User: The target is a bacterial Pleckstrin homology domain-containing protein from Pythium.

Target sequence: MKIGVVSDLTGGADICAPVTDLASLQALAFLAPSEGALLALSSAKEEYTFTNEALVTVTGASAMSTKRTVQRYEYQTHHLHALRFETCGVTDRDCELKFAMGRQEFSIDIAKAEQTTAQFYYRVLSELSRAQEEHLRQWDFAKLALDASVRATTVQDTSGGGKLLVEQTNALQEWYHTTFSTTNPRCYKSVLETALQRASST

Starting nanobody, numbered sequentially along the chain: DVQLVESGGGLVQPGGSLRLSCAASESIVSANMMAWYRQGPGEQRELVAVIFVLGSTSYADSVKGRFTISRDNAKNMVYLLMSNLRPEDTAVYYCNRYFDNPWGQGTQVTVSS

A model of the two together, with the target as the first chain:
């Protein structure tokens, strides 16, 4: 008998627990060469892996299904927000970790016995969310500063003609590229590792 | 719960070296972090060194440049190489994963001049 079949029949196939052996994750087969898993939750049916670059999910229709859907939500383009932890009540079998990545909403049911570990995961994800928020704010402020600078320089005569315009355009393109790269990182390894260390100290 | 067994402690002169070992009862070296801690007489347990699953390391300021944490996945071991030891490094040393795991017995390190 496969454990997943029993879980599906009793409604427990989508109740997650922390993954302690990250080498066992299905998501690893789908990661970029420079990418690695930092924390994960899994059930018989669902796997949620937070890498240094993305949330990667692996889901099946049932615990016995051989067909898996893999989805990727990169931190660069999907802000983790609306983070919420719902503790277990006396009659509940599980607690819940809820959040969104961009427009996609998630609700992860976590075994009651793992509530302390789930709170630890909440603290780590909160730090990730805060870091993304700060980067979004920095990008917004940078764009506002550029807009003000452009307005300050556009009043004058274009002596030098098309040559000056091309030089200004090239400088602006370089600024956009550099500033976007700085304020929209792909990798959050340092943020996540620092968060893991901080959360484990309390 | 994973059982952790620390070893390699002992009495050493200042400036000496020791290598501490941490054996785990399960395959845990691939956990998101493993760490060494120490507790001196009458003191609280303090974090000494961390190794993360992706290979990064972090050290307490008091041991930077003198201590090196490492792991051996094939042997399921975590190590702490301590160099240039000082009397203030005297403590019981423990390894553990990030949280919510019972502590081992620890291994005593005594640096005496």
């Amino acid at each position: 008998m496969k454990i997943g079949v029993v879980s599906d029949l009793t409604g427990g196939a989508d109740i997650c627990a922390p993954v302690t052996d990250l080498a066992s994750l299905q998501a690893l087969a789908f990661l970029a060469p420079s990418e690695g898993a930092l924390l994960a939750l899994s059930s018989a049916k669902e796997e949620y892996t937070f890498t240094n670059e993305a949330l990667v999910t692996v889901t099946g229709a049932s615990a016995m299904s051989t067909k898996r859907t893999v989805q990727r939500y990169e931190y660069q383009t999907h802000h983790l927000h609306a983070l919420r932890f719902e503790t277990c009540g006396v009659t509940d079998r599980d607690c819940e970790l809820k959040f969104a990545m961009g427009r996609q909403e998630f609700s992860i049911d976590i075994a009651k016995a793992e509530q302390t570990t789930a709170q630890f995961y909440y603290r780590v994800l909160s730090e990730l969310s805060r870091a993304q928020e700060e980067h979004l704010r920095q990008w917004d402020f940078a764009k506002l500063a550029l807009d003000a600078s452009v307005r300050a320089t556009t009043v004058q005569d274009t002596s030098g003609g098309g040559k000056l315009l091309v030089e200004q355009t090239n400088a602006l393109q370089e600024w956009y590229h550099t500033t976007f790269s700085t304020t929209n990182p792909r990798c959050y390894k340092s943020v996540l590792e620092t968060a893991l260390q901080r959360a484990s100290s309390t | 719960d994973v059982q952790l067994v620390e070893s390699g402690g002992g009495l050493v002169q200042p400036g000496g070296s020791l290598r501490l070992s941490c054996a785990a009862s399960e395959s845990i070296v691939s956990a998101n972090m493993m760490a060494w801690y120490r507790q001196g007489p009458g003191e609280q347990r303090e974090l000494v060194a961390v190794i993360f699953v992706l290979g990064s390391t972090s050290y307490a300021d008091s041991v930077k440049g003198r201590f090196t944490i490492s792991r051996d996945n094939a042997k399921n071991m975590v190590y702490l190489l301590m160099s240039n030891l000082r009397p203030e490094d005297t403590a019981v040393y423990y390894c553990n994963r990030y949280f919510d795991n019972p502590w081992g017995q620890g291994t005593q390190v005594t640096v005496s001049s």

Reply: Every structure and change in binding described here is predicted, not measured.

User: Does Val53Phe leave the nanobody binding better or worse?

Reply: Far worse, by prediction. Val53 in CDR2 rests against target Leu22 and Leu38, and the variant has no reliable docked position. The ring is probably too large for that space.

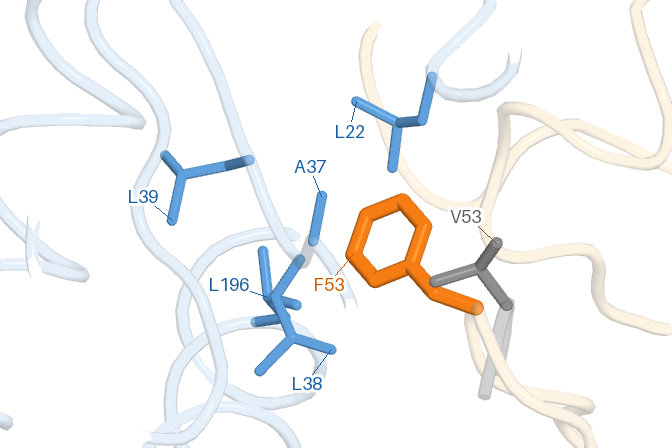
Val53Phe overlaid on the parent's pose near target Leu22 and Leu38, with the old side chain gray, the new one orange and target residues blue. In every panel, a dashed line is a polar contact in that particular model; the text follows the consensus of the predictions, so the two can differ.

User: Should I prioritize Asn32Arg with Asp100Ser?

Reply: No, predicted binding falls sharply. Asn32 in CDR1 lies against target Leu196, while Asp100 in CDR3 grazes target Thr116 and Thr117. No convincing complex emerges after the change. Arginine may be unwelcome beside a leucine, but either substitution could be responsible.

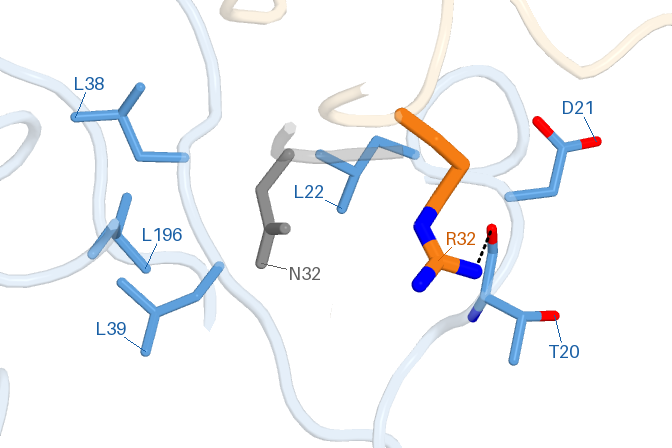
Asn32Arg near target Leu22, Leu39 and Leu196.

User: Would Ser30Asn with Val53Ser make the complex more or less stable?

Reply: More stable, as modelled. Ser30 in CDR1 hydrogen-bonds to target Asp21, whereas Asn30 bonds backbone to backbone with target Leu22. Ser53 trades valine's packing for a hydrogen bond to the backbone of target Ala37, which a small hydroxyl can approach closely. Binder Ser27 also gains a bond to target Asp21, and binder Leu54 reaches target Asn52. The two substitutions share the credit and enter the parent sequence.

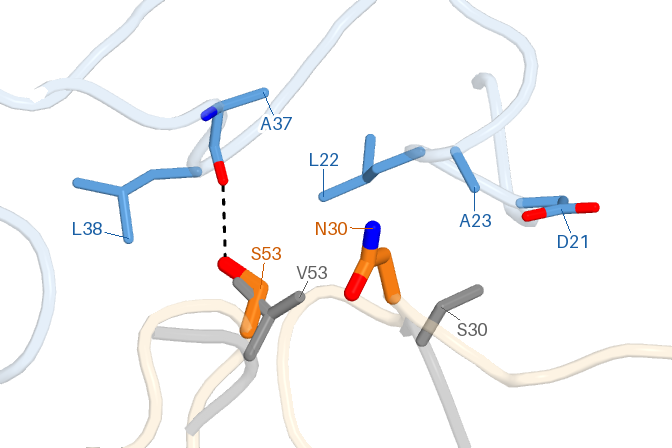
Ser30Asn and Val53Ser with target Asp21, Leu22 and Ala37.

User: Is Arg97Tyr with Phe99Trp better or worse than that parent sequence?

Reply: Neither; predicted binding is about equal. In CDR3, Tyr97 settles against target Thr20, which arginine only brushes, and Trp99 keeps phenylalanine's contacts with target Thr116, Phe120 and Ser200. Binder Ser27 loses its hydrogen bond, perhaps offsetting the added packing. Neither substitution is kept.

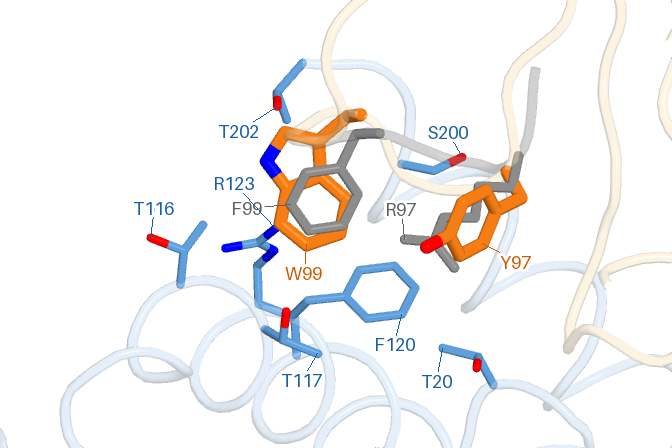
Arg97Tyr and Phe99Trp with target Thr20, Thr116, Phe120 and Ser200.

User: Does Ser58Gly deserve priority?

Reply: No, binding is expected to fall. Serine and glycine at this CDR2 position both just skim target Gln197, so local contacts explain little. Binder Ser27 loses its bond to target Asp21, and glycine may loosen the backbone.

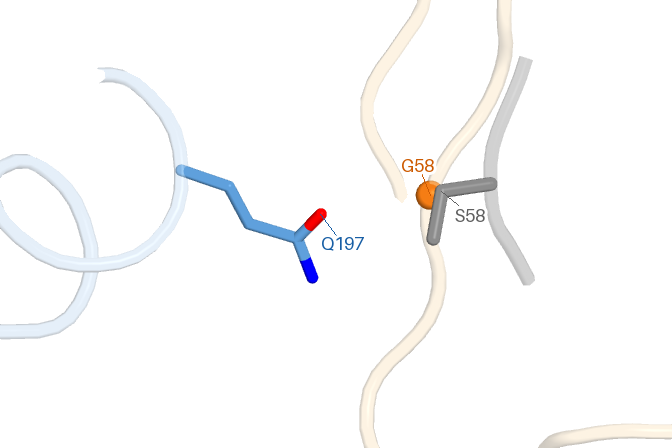
Ser58Gly beside target Gln197.

User: What would Asn30Trp do to the stability of the complex?

Reply: It lowers predicted stability. The backbone bond to target Leu22 gives way to glancing contact with target Thr20 and Leu22. Binder Ser27 and Tyr98 also lose their respective contacts with target Asp21 and Phe120, suggesting that the bulky ring disturbs how the loops sit.

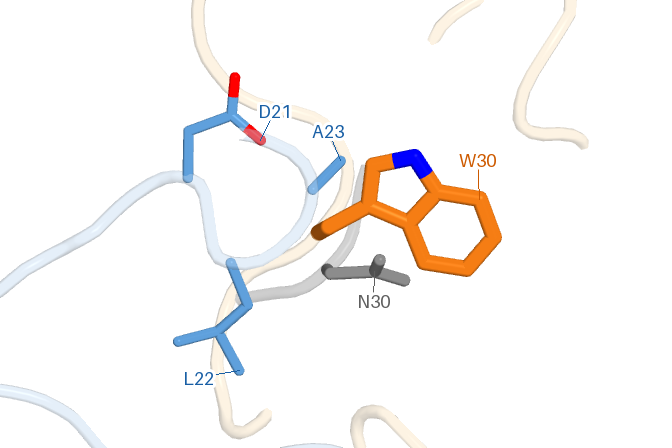
Asn30Trp near target Asp21, Leu22 and Ala23.

User: Tell me whether Asn32Leu with Phe52Tyr binds better or worse.

Reply: Much worse, in the prediction. In the parent sequence, Asn32 meets target Leu196, and Phe52 in CDR2 lies against target Glu193 and Leu196. The variant cannot be placed reliably, leaving it unclear whether the lost amide or the added hydroxyl matters more.

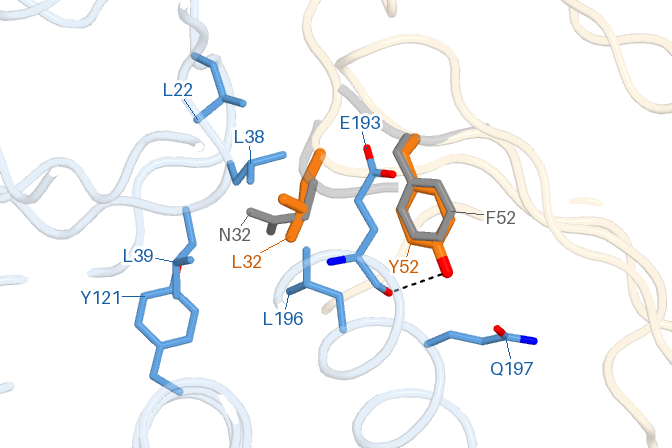
Asn32Leu and Phe52Tyr with target Tyr121, Glu193 and Leu196.

User: Should I favor making Asn30Ser with Met33Ile?

Reply: There is no particular reason to; predicted binding is about unchanged. The nanobody shifts, and Ser30 has no steady contact in place of the backbone bond. Met33 lies against target Leu196, Gln197 and Ser200, whereas Ile33 meets target Leu22 and Leu38. Binder Ile28 and Ala31 reach target Ala23, and binder Asn32 bonds to target Asp21, but binder Ser27, Leu47 and Leu54 lose contacts. Gains and losses seem to cancel, and the parent sequence stays.

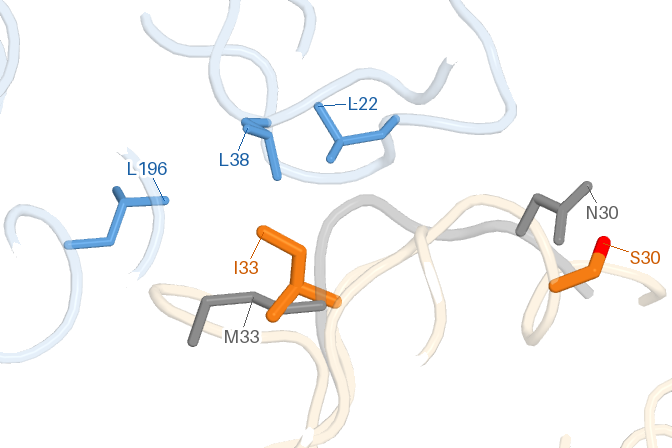
Asn30Ser and Met33Ile near target Leu22, Leu38 and Leu196, with the parent overlaid on the variant's pose.

User: With Ser53Arg and Ser56Gly, is the complex more or less stable?

Reply: Far less stable, by prediction. Ser53 bonds to the backbone of target Ala37, and Ser56 to target Lys189 and Glu193, but the variant finds no dependable fit. Arginine may crowd its site, and glycine has no hydroxyl to offer; their effects cannot be separated.

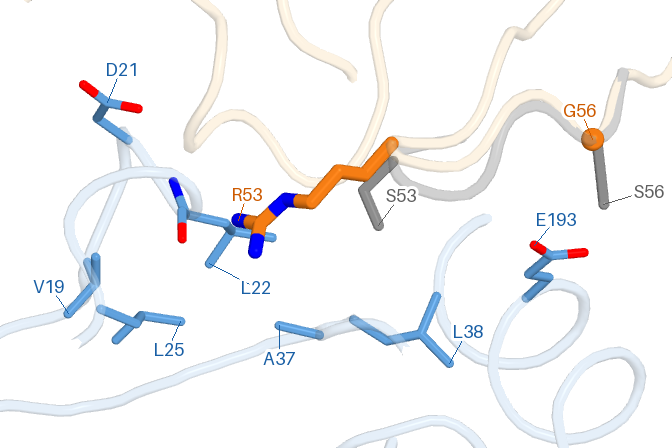
Ser53Arg and Ser56Gly overlaid on the parent's pose near target Ala37, Leu38 and Glu193.

User: How does Ser27Ile with Arg97Asp compare with the parent sequence?

Reply: Computed binding is about equal, and neither is kept. Ile27 only grazes target Asp21, where serine makes a hydrogen bond, and Asp97 gives up arginine's faint contact with target Thr20. Neither interaction appears essential.

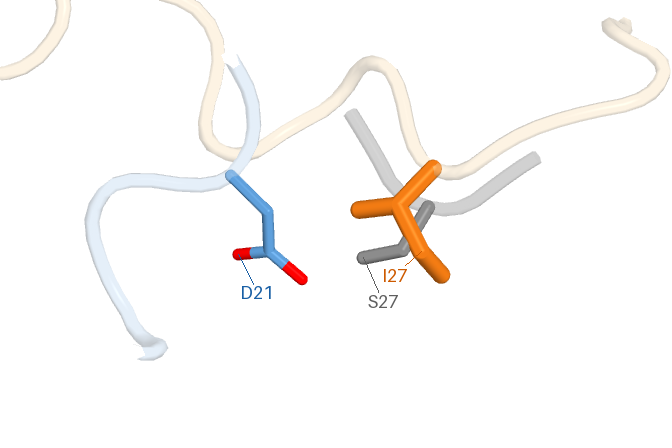
Ser27Ile beside target Asp21.

User: Is Val50Lys worth prioritizing?

Reply: No, expected binding drops steeply. Val50 in CDR2 sits against target Gln197, and with lysine no credible complex appears. A long, charged side chain probably fits poorly where compact valine packs.

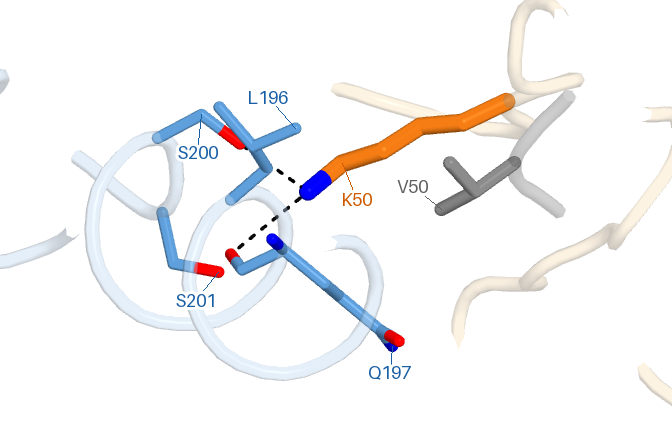
Val50Lys near target Leu196, Gln197 and Ser200.

User: Would Ser56Glu stabilize or destabilize the complex?

Reply: It is predicted to destabilize it greatly. Serine bonds to both target Lys189 and Glu193, while the variant has no trustworthy pose. Glutamate could attract the lysine, but it is longer and probably repels the target's glutamate.

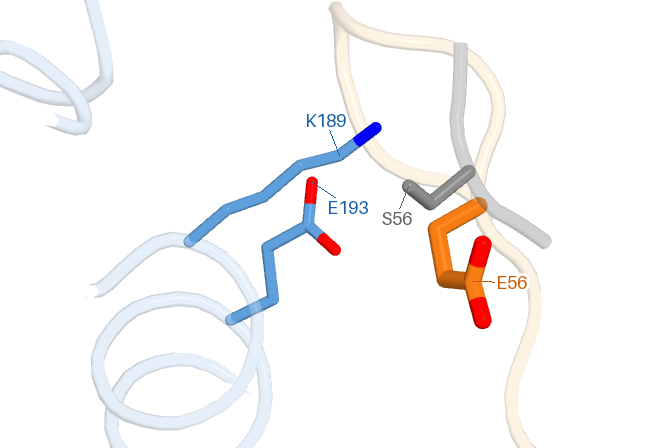
Ser56Glu with target Lys189 and Glu193.

User: Is binding better or worse with Phe52Arg and Leu54Tyr?

Reply: Far worse, as modelled. Phe52 covers target Glu193 and Leu196, and Leu54 nestles among target Gly36, Leu38, Asn52 and Lys189. The variant's placement is uncertain. Lost aromatic packing at binder position 52 or crowding at 54 could explain it.

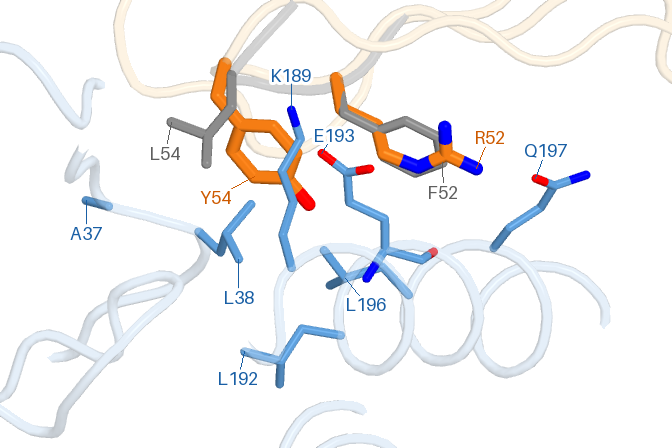
Phe52Arg and Leu54Tyr overlaid on the parent's pose near target Leu38, Lys189, Glu193 and Leu196.

User: Should I prioritize Leu54Phe?

Reply: No, predicted binding falls heavily. Leucine's fit around target Gly36 and Leu38 gives way to no clear binding arrangement. This substitution comes alone, strengthening the inference that the site cannot take a rigid ring.

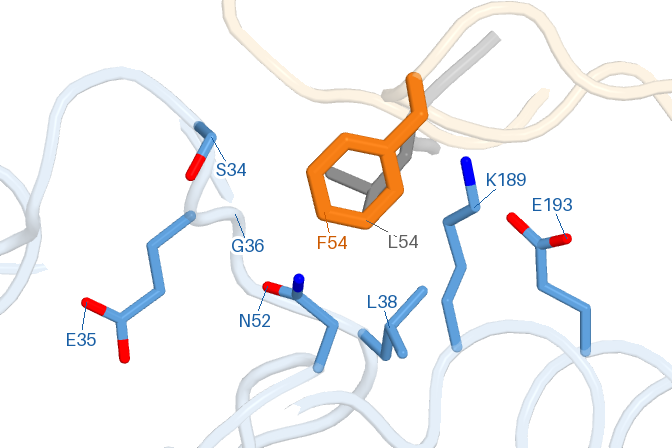
Leu54Phe among target Gly36, Leu38, Asn52 and Lys189.

User: If Leu54Met goes in, is the complex more or less stable?

Reply: More stable, by prediction, and Met54 joins the parent sequence. Like leucine, it touches target Gly36, Leu38, Asn52 and Lys189, so the contacts alone do not explain the gain. Its flexible, unbranched chain may follow that surface more closely.

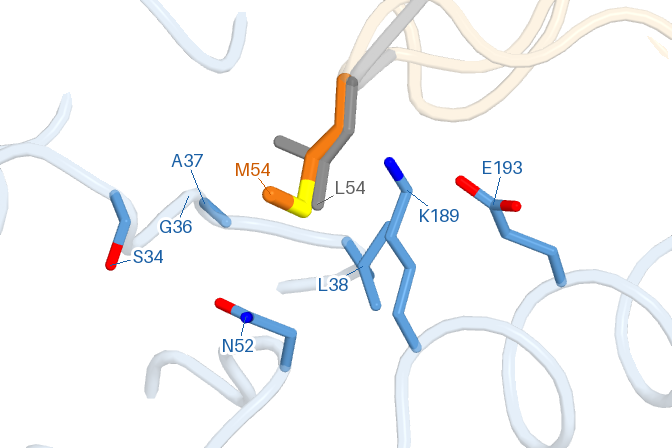
Leu54Met among target Gly36, Leu38, Asn52 and Lys189.

User: Does Ser27Thr with Asn32Tyr bind better or worse than that parent sequence?

Reply: Better, as computed, and both are carried forward. Where Asn32 meets only target Leu196, Tyr32 packs among target Val19, Leu22, Leu39, Phe120, Tyr121 and Leu196. It also hydrogen-bonds to target Tyr121 and the backbone of target Val19 and Ala40. A hydroxyl-tipped ring suits such a hydrophobic pocket with polar anchors. Thr27 rests on target Asp21, which Ser27 only brushes in the Met54 parent, while binder Ser58 loses a bond it makes there to target Gln197. Tyrosine plausibly contributes more, but no variant isolates it.

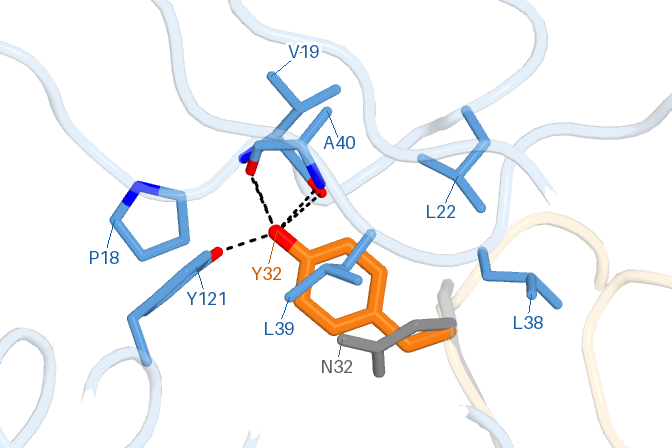
Asn32Tyr with target Val19, Leu22, Leu39, Ala40 and Tyr121.

User: Would you prioritize Met33Gln with Phe99Val?

Reply: No, predicted binding is far weaker. Met33 spans target Leu196, Gln197 and Ser200, but Gln33 scarcely reaches that leucine. Val99 keeps target Phe120 and loses target Thr116 and Ser200. Binder Thr27 and Asn30 lose contacts too, although binder Phe52 and Ser58 gain some. Reduced hydrophobic coverage is a likely cause, through either substitution or both.

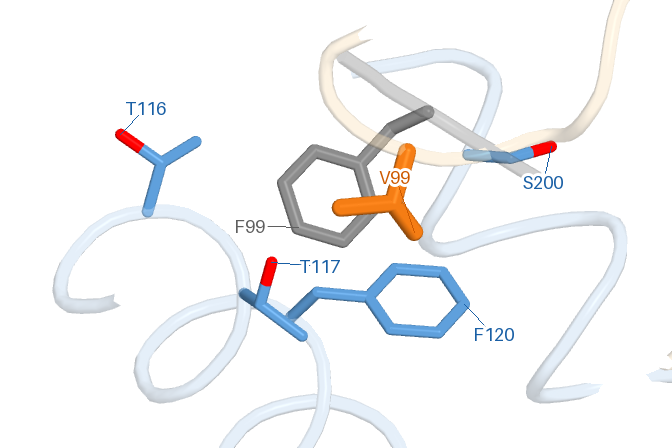
Phe99Val near target Thr116, Phe120 and Ser200.

User: Which design is best overall?

Reply: The one carrying Ser27Thr, Ser30Asn, Asn32Tyr, Val53Ser and Leu54Met. It is predicted to bind far better than the start, with a confidently modelled interface.

Its sequence: DVQLVESGGGLVQPGGSLRLSCAASETIVNAYMMAWYRQGPGEQRELVAVIFSMGSTSYADSVKGRFTISRDNAKNMVYLLMSNLRPEDTAVYYCNRYFDNPWGQGTQVTVSS

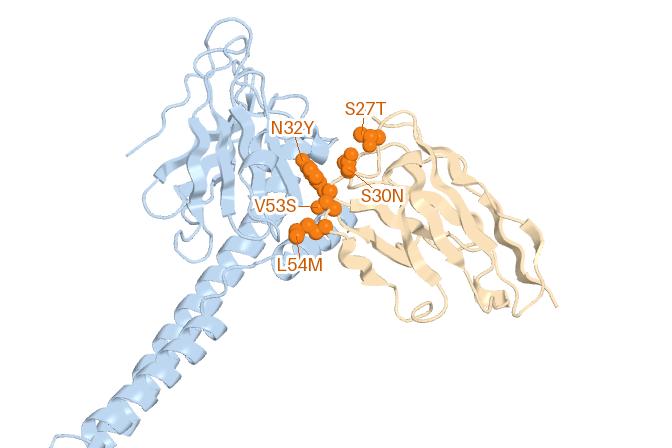
The whole final complex, with the target pale blue, the binder pale orange and side chains that differ from the start as orange spheres.

User: What does this target want from a binder?

Reply: In CDR1, the predictions favor Tyr32 filling the pocket by target Val19 and Tyr121, with Thr27 and Asn30 along target Asp21 to Ala23, although these substitutions arrive in pairs. In CDR2, they favor small hydrogen-bonding serines at 53 and 56 and flexible methionine at 54. Hydrophobic binder Met33, Leu47, Val50 and Phe52 cover the target helix from Glu193 to Ser200, while aromatic binder Tyr98 and Phe99 meet target Phe120.

Binder positions 27 and 97 appear tolerant. The predictions disfavor bulky rings at 30, 53 and 54, lysine at 50, glutamate at 56, glycine at 58, and glutamine at 33 combined with valine at 99.